The target is a peptidase A4 family protein from Alicyclobacillaceae, possibly a single domain of it, and the binder is a nanobody (VHH).

Target sequence: MADFLGFRNTCSSSNTYSATWIGIDGFTNHQLIQVGTAQNNVNGQPQYFAWWEVLPAPEVPLDTTQYPVVAGDQIEAKIAKQANGSWTITLNNQTQRWSFEQKEIDYLGPQTSVEWIEEAPTLNGELTTLADYGMVTFHSLLVNDQNPHLTPSEAGVLIQSGQWVSTPSTPSTRGDAFSVHYGDTPPSPPENPKNM

Starting nanobody: QVQLQESGGGLVQAGGSLRLSCAVSGSTIRDATLDWYRQAPGKQRELVASLSVDGIANYADSVKGRFTITRDNAKNTVYLQMNSLKPEDTAVYYCHASYRRSPRPSDFDHYWGQGTQVTVSS

In silico complex, binder last:
């Protein structure tokens, strides 16, 4: 039968992993609250799912029957501190038409950074090989309901075995969007999500 | 190899005090974020107190004003002073340390102690 899953990492027999997430903290401290999706290739099979995590507790994956994720999905994610001091994580898959909310999260981080990340995650203390996720666009970015005004100096590049394997665009002209591309070629900045 | 060993737990009357200690071997606590967690039977483990590398302490609302986290870098030991104890504080208390592995915000090593029982009787 034709393998509609014929796209795969060309590293012989190794599994590959990709995590797309938003988060608070982790750069200048050891606290981290995050929510996102995973795009993995495990034993030749693609695995896509949503998850959230508050370090040092392990990742909490969302049930894929109830909360499916498919390549190309449009996802809105939010991490918010509530008036009562607890935290809420919200994830809306606008393509698959589901919403997820985790309330009453107990998080004590100092809130010194915010981030939008495409990465090869660490599994069992070892950095994984990055899956070919294609391209991801982070857009309509807000911090405390304000445009973060991203600059190029805030960008990072993922390097594995001496090669650039995940490369960000420069930010959009508004400073509230950027794209990340698998490989060493940066994509064009996403300048027109809403007729900018 | 980083190892954490808690001590100082036990049985105490409500309103009393205990001081928990966590001795760390295998790495200096100067480079770690140090936390205390607790877990009561049938409940999820919860963060009680956190002390950052730069010395900033944060506390769960349920213990704020009653508990104090400190460290002694020379003894490589972190402490939890628990005052005005309530029966609700009954739990196994765990020491936790995290160490940064790289500049990436998700890249930490985590180490746990085996826990010490605190029982507060009414």
């Amino acid at each position: 039968m034709a393998d509609f899953l014929g796209f795969r990492n060309t590293c012989s027999s190794s599994n590959t992993y990709s995590a797309t997430w938003i988060g608070i903290d982790g750069f200048t401290n050891h606290q981290l609250i995050q929510v996102g999706t995973a795009q993995n290739n495990v034993n030749g099979q693609p695995q896509y799912f949503a998850w959230w995590e508050v370090l040092p507790a392990p990742e909490v994956p969302l049930d894929t029957t109830q909360y499916p994720v498919v390549a190309g999905d449009q996802i809105e994610a939010k991490i918010a501190k509530q008036a009562n001091g607890s935290w809420t994580i919200t994830l809306n898959n606008q393509t698959q038409r589901w919403s997820f909310e985790q309330k009453e999260i107990d998080y004590l981080g100092p809130q010194t950074s915010v981030e939008w990340i495409e990465e090869a995650p660490t599994l069992n203390g070892e950095l994984t090989t990055l899956a070919d996720y294609g391209m991801v666009t982070f857009h309509s970015l807000l911090v405390n309901d304000q445009n973060p005004h991203l600059t190029p100096s805030e960008a990072g590049v993922l390097i594995q075995s001496g090669q650039w394997v995940s490369t960000p665009s420069t930010p959009s002209t508004r400073g509230d969007a950027f794209s990340v591309h698998y490989g060493d070629t940066p994509p064009s900045p996403p300048e027109n999500p809403k007729n900018m | 190899q980083v190892q954490l060993q808690e001590s100082g737990g036990g049985l105490v009357q409500a309103g009393g005090s205990l001081r928990l200690s966590c001795a760390v071997s295998g790495s200096t606590i100067r480079d770690a974020t140090l936390d205390w967690y607790r877990q009561a039977p049938g409940k999820q483990r919860e963060l009680v107190a956190s002390l950052s590398v730069d010395g900033i302490a944060n506390y769960a609302d349920s213990v704020k004003g009653r508990f104090t986290i400190t460290r002694d870098n020379a003894k490589n030991t972190v402490y939890l002073q628990m005052n005005s104890l309530k029966p609700e504080d009954t739990a196994v208390y765990y020491c936790h340390a995290s160490y940064r592995r790289s500049p990436r915000p998700s890249d930490f090593d985590h180490y746990w102690g085996q826990g010490t029982q605190v029982t507060v009787s009414s």

The site centers on the target's D25–Q31 loop and strand residues W21, E115, I117 and E119, bordered by loops carrying L55, P56, L108, P110 and T122. Numbering is sequential along each chain, with no antibody scheme. All structures are modeled, and the binding effects estimated from them have not been tested experimentally. Each mutant is built from and compared with the reference, the best design so far.

## Mutant 1

With T33D+S52T+P105L+H110F, predicted binding is greatly improved. In CDR1, D33 hydrogen bonds to target H30, as threonine did, but also bonds to Q31 and touches N29. In CDR2, T52 rests against target N29 and P110, where serine had no steady partner.

In CDR3, L105 keeps proline's contacts with target W21, G26 and F27 and extends to E115 and I117. F110 adds target L55 to histidine's contact with P56. Nearby, binder I56 gains target P110, while binder S50 loses its bond to Q31. Fuller coverage of nonpolar surface and an aspartate suited to the polar loop plausibly share the credit. This mutant becomes the reference.

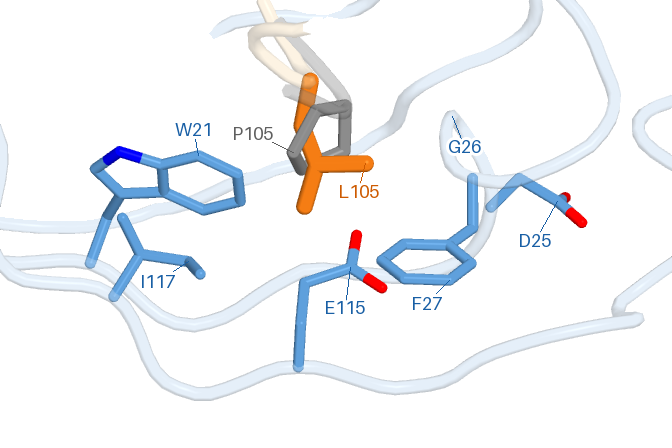
P105L near target W21, G26, F27, E115 and I117, with the old side chain gray, the new one orange and target residues blue. Dashes in these pictures mark polar contacts in a single prediction; some don't hold up in repeat predictions, and the text doesn't count them.

## Mutant 2

Predicted affinity falls sharply with D33L+N58M+R104T. The model cannot place this nanobody reliably, so explanations rest on the old contacts. Leucine lacks D33's side-chain hydrogen bonding, methionine replaces a CDR2 asparagine bonded to the backbone of target L108, and threonine cannot form R104's salt bridge with target E119. Any of these losses could matter.

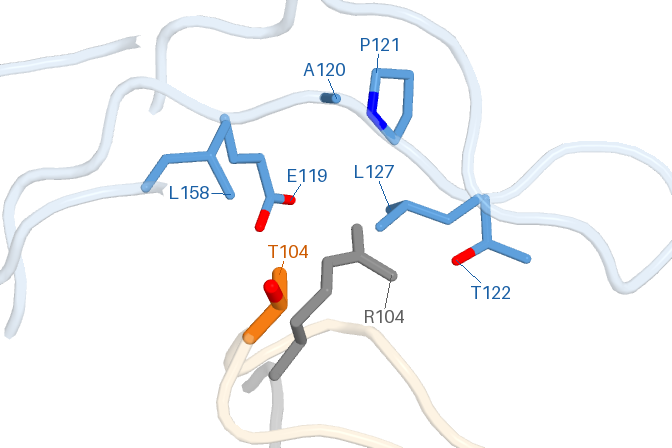
R104T beside target E119, A120, T122 and L127.

## Mutant 3

T28S+R104Y+L105P leaves predicted binding much reduced. Binder position 28 has no steady contact either way. Y104 lies against target I117 and E119 but gives up arginine's salt bridge and its hydrogen bonds to A120 and T122. P105 no longer reaches target E115 or I117. The two CDR3 changes are the likely causes, costing both charge pairing and nonpolar coverage.

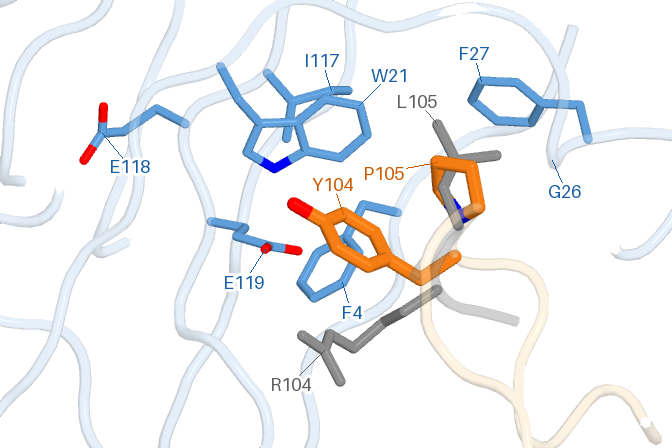
L105P and R104Y near target W21, F27, I117 and E119.

## Mutant 4

For R101T+R104K+S106G, all in CDR3, predicted affinity rises. K104 retains the salt bridge to target E119 and lies along P121 and L127, though arginine's bonds to A120 and T122 disappear. R101 only grazed the target, and T101 has no steady partner. G106 gives up serine's bond to target E119.

Binder D107 now hydrogen bonds to target T122, while L105 loses target I117 and framework Y37 loses target P56. This exchange does not clearly explain the gain, although glycine may let the loop settle more comfortably. All three changes carry into the new reference.

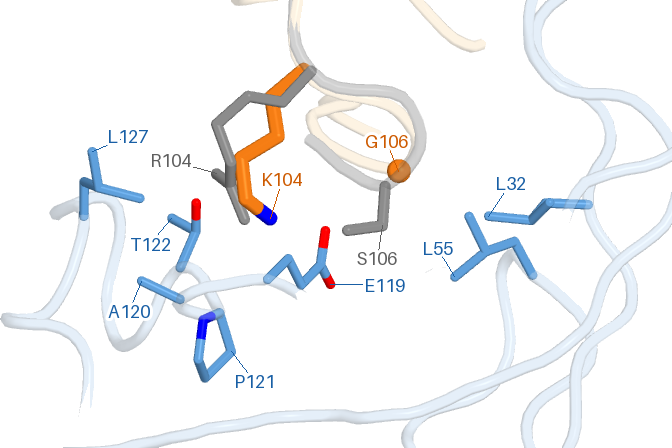
R104K and S106G near target L32, L55, E119, P121 and L127.

## Mutant 5

A large fall in predicted affinity follows D33S+T52S+Y99W+K104F, and no dependable complex emerges. The serines shorten two side chains that met target N29, and phenylalanine removes the charge paired with target E119. Binder Y99 only skimmed target H30, so the tryptophan's role is unclear.

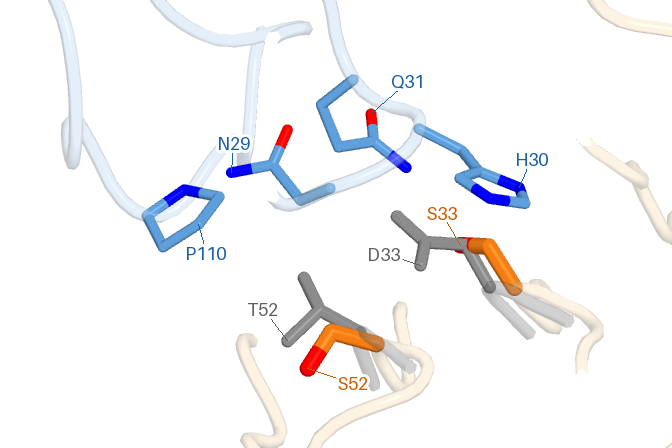
D33S and T52S beside target N29, H30, Q31 and P110.

## Mutant 6

With N58L+Y99H+R100P+K104R, predicted binding is strongly reduced. The binding mode is uncertain, but R100P is a natural suspect. Binder R100 hydrogen bonds to the backbone of target G26, F27 and N29, whereas proline has no donor and constrains CDR3. Arginine at 104 paired with target E119 in earlier designs, making it a less likely cause. The other changes alter lighter contacts with target L108 and H30.

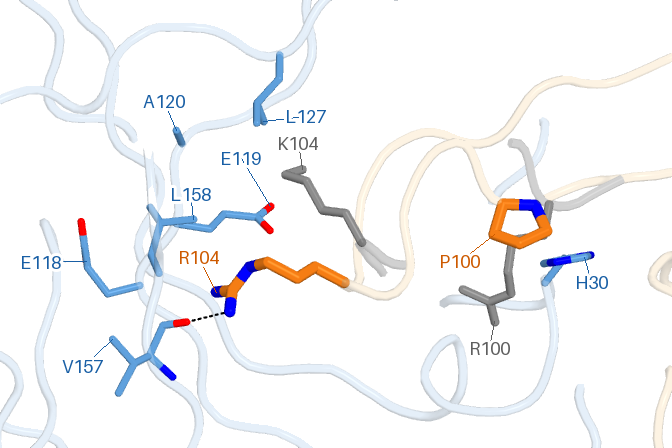
K104R and R100P near target H30, E119, A120 and L127.

## Mutant 7

Predicted affinity falls steeply for T28D+T52S+K104F+L105F, which has no well-defined placement. Binder position 28 had no steady contact to lose. S52 lacks threonine's methyl group near target N29 and P110, F104 cannot pair with target E119, and a rigid ring at 105 may fit poorly against target W21 and F27.

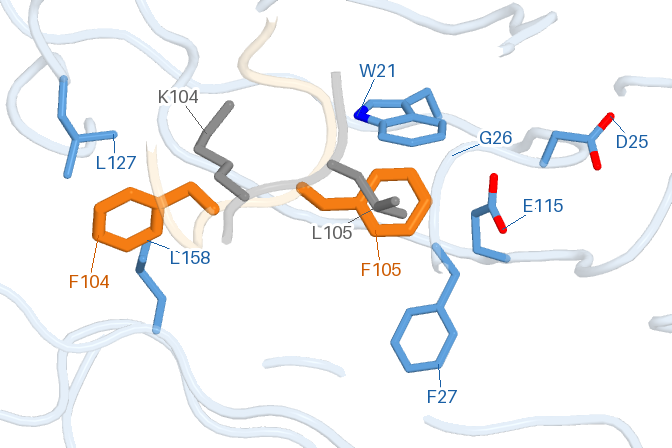
L105F and K104F near target W21, F27, E115 and L127.

## Mutant 8

D31E+D33F+L105I+F108I brings a large drop in predicted affinity and leaves the complex unresolved. Binder D31 was peripheral, but F33 puts a bulky nonpolar ring where aspartate bonded to target H30 and Q31. The isoleucines preserve hydrophobicity, yet their branching may not match the fit of L105 against target W21 or F108 against target H30 and L55.

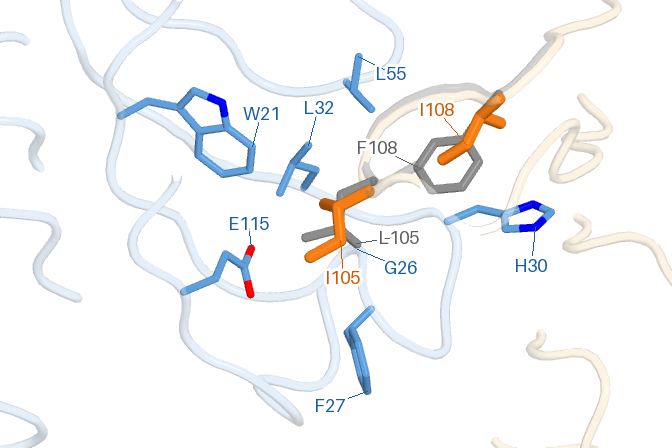
L105I and F108I near target W21, F27, H30 and L55.

## Mutant 9

Predicted binding is markedly reduced by G106W+D107L+F110V, with no trustworthy arrangement to inspect. Tryptophan may crowd the space that glycine leaves near target L32 and L55. L107 cannot reproduce aspartate's hydrogen bond to target T122, and V110 is probably too short to span target L55 and P56.

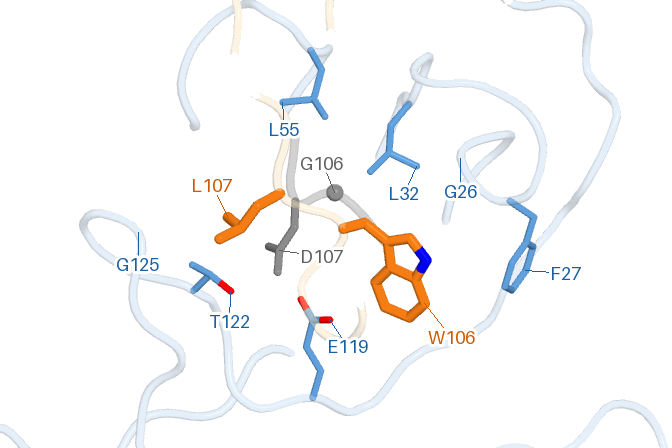
G106W and D107L overlaid on the reference pose, near target L32, L55, E119 and T122.

## Mutant 10

For T52M+D54E+Y59F+F110L, predicted affinity falls a long way, and the docking is uncertain. In CDR2, D54 and Y59 only brushed target T28 and L108, respectively. The likelier problems are a long methionine where compact T52 met target N29 and P110, and the loss of the flat ring over target L55 and P56.

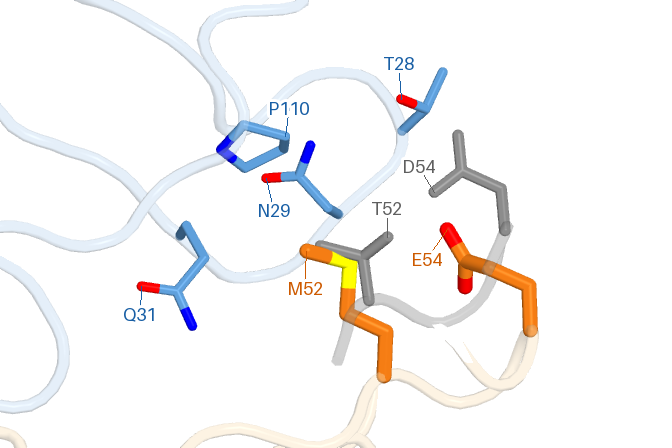
T52M and D54E near target T28, N29, Q31 and P110.

## Mutant 11

D33T+L105P+F110H sharply reduces predicted binding, and the model settles on no clear complex. These changes restore starting residues that lacked the contacts with target N29, Q31, E115 and L55 gained in mutant 1. Binder T52 and the changes from mutant 4 remain, so they appear insufficient without at least part of the D33, L105 and F110 group.

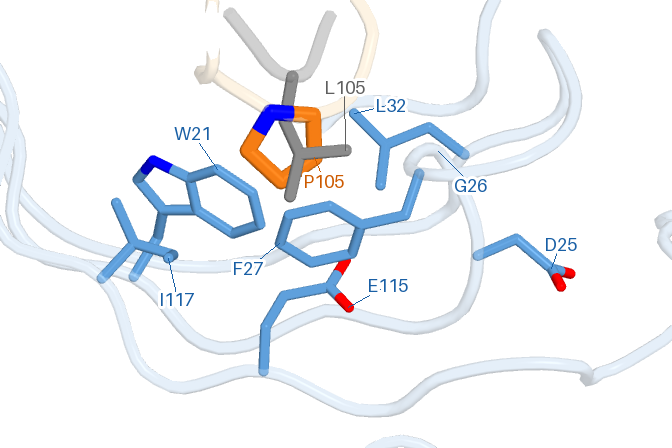
L105P near target W21, G26, F27, E115 and I117.

## Mutant 12

With D31E+D35V+D54E+R100F, predicted affinity falls heavily and the nanobody's position becomes unreliable. The binder's three aspartates made only glancing contacts, although they could influence its own shape. F100 cannot replace arginine's hydrogen bonds to the backbone of target G26, F27 and N29. As in mutant 6, losing these bonds is a plausible cause.

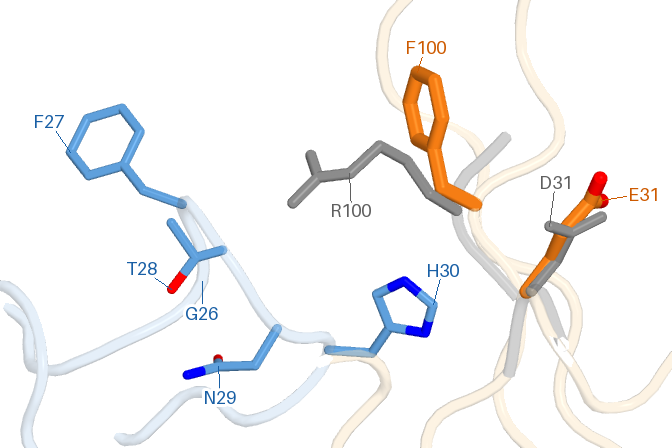
R100F and D31E overlaid on the reference pose, beside target G26, F27, N29 and H30.

## Mutant 13

Predicted binding is greatly reduced with D33S+T52A+G106S. S33 still touches target H30 but loses aspartate's hydrogen bonds and its contact with N29. A52 has no steady partner, and S106 stays at the fringe of the interface.

Binder I56 and N58 also let go of target P110 and L108, and R100 loses its bond to target F27. Regained contacts from binder Y37, S50 and V53 do not compensate. The smaller side chains at 33 and 52 seem to loosen the hold on both target loops.

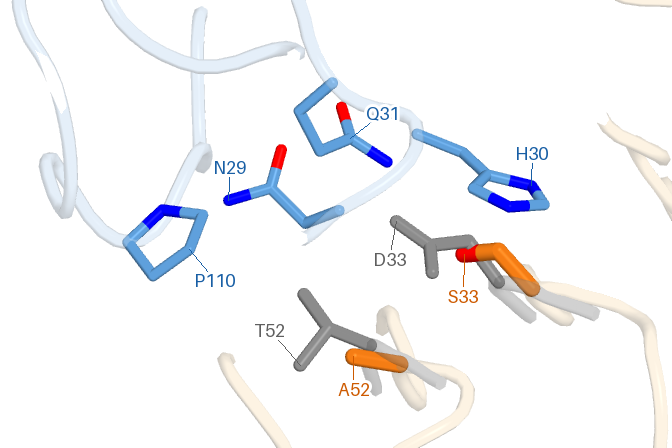
D33S and T52A beside target N29, H30, Q31 and P110.

## Mutant 14

S50D+D54E+L105Q+D107L causes a steep fall in predicted affinity, without a credible bound model. Q105 brings a polar amide to the surface of target W21 and F27, and L107 again removes the bond to target T122. Binder S50 and D54 were marginal contacts, though a new charge at 50 may be unwelcome near target L108.

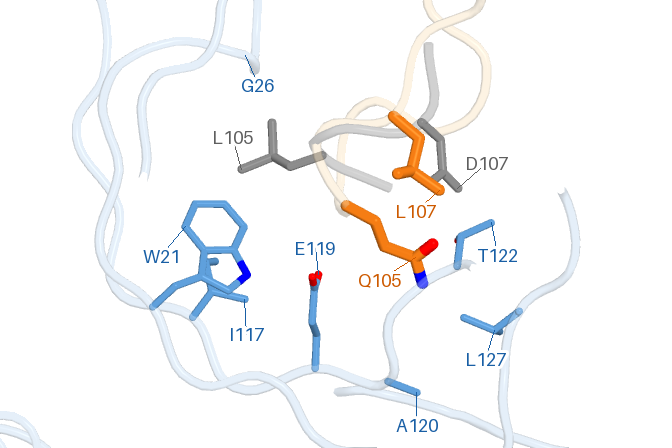
L105Q and D107L overlaid on the reference pose, near target W21, I117, E119 and T122.

## Mutant 15

For D54N+N58F+Y59F+Y99F, predicted binding is much reduced, and the placement is again in doubt. Only binder N58 had a firm contact, with target L108, and phenylalanine may be too large there. The other changes are conservative and peripheral, so the contacts explain little of this result.

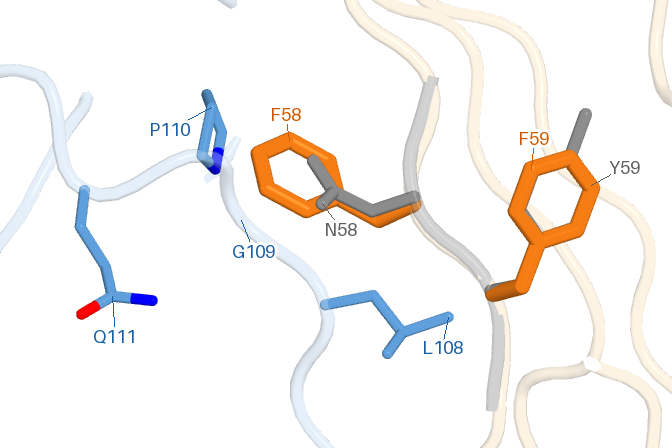
N58F and Y59F overlaid on the reference pose, beside target L108, G109 and P110.

## What the predictions favor

The best design is mutant 4, which carries T33D+S52T+R101T+R104K+P105L+S106G+H110F. Its interface is modeled with confidence, and its predicted binding is greatly improved over the start.

Final nanobody: QVQLQESGGGLVQAGGSLRLSCAVSGSTIRDADLDWYRQAPGKQRELVASLTVDGIANYADSVKGRFTITRDNAKNTVYLQMNSLKPEDTAVYYCHASYRTSPKLGDFDFYWGQGTQVTVSS

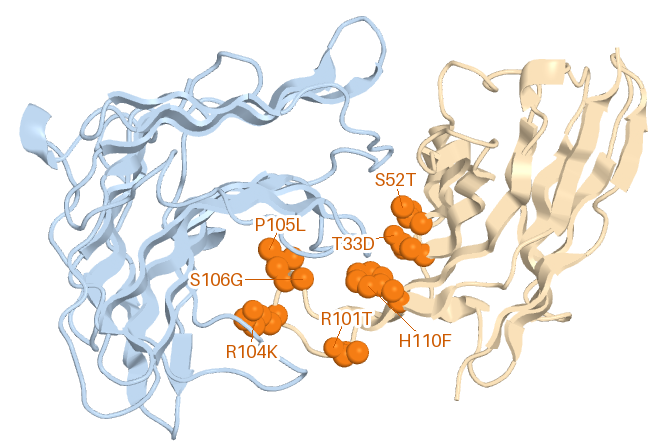
The final complex, with the target pale blue, the binder pale orange and side chains that differ from the start shown as orange spheres.

No change is tested alone, so these preferences are inferences. At the target's G26–Q31 loop, the predictions favor hydrogen bonding from binder D33 and R100, supported by the backbone of S98. Target E119 calls for a positive side chain at binder 104, lysine in the best design, and target T122 suits a polar partner such as D107.

Around these polar contacts, the predictions favor shape-matched side chains: binder L105 against target W21 and F27, and aromatic F108 and F110 over target H30, L55 and P56. Compact T52, together with I56, N58 and framework L47, covers the target's L108–P110 loop, and binder 106 appears best kept small.

The changes to avoid are nonpolar replacements at binder 33, 100, 104 and 107, smaller side chains at 33, 52 and 110, proline or a polar residue at 105, and added bulk at 52, 58 and 106.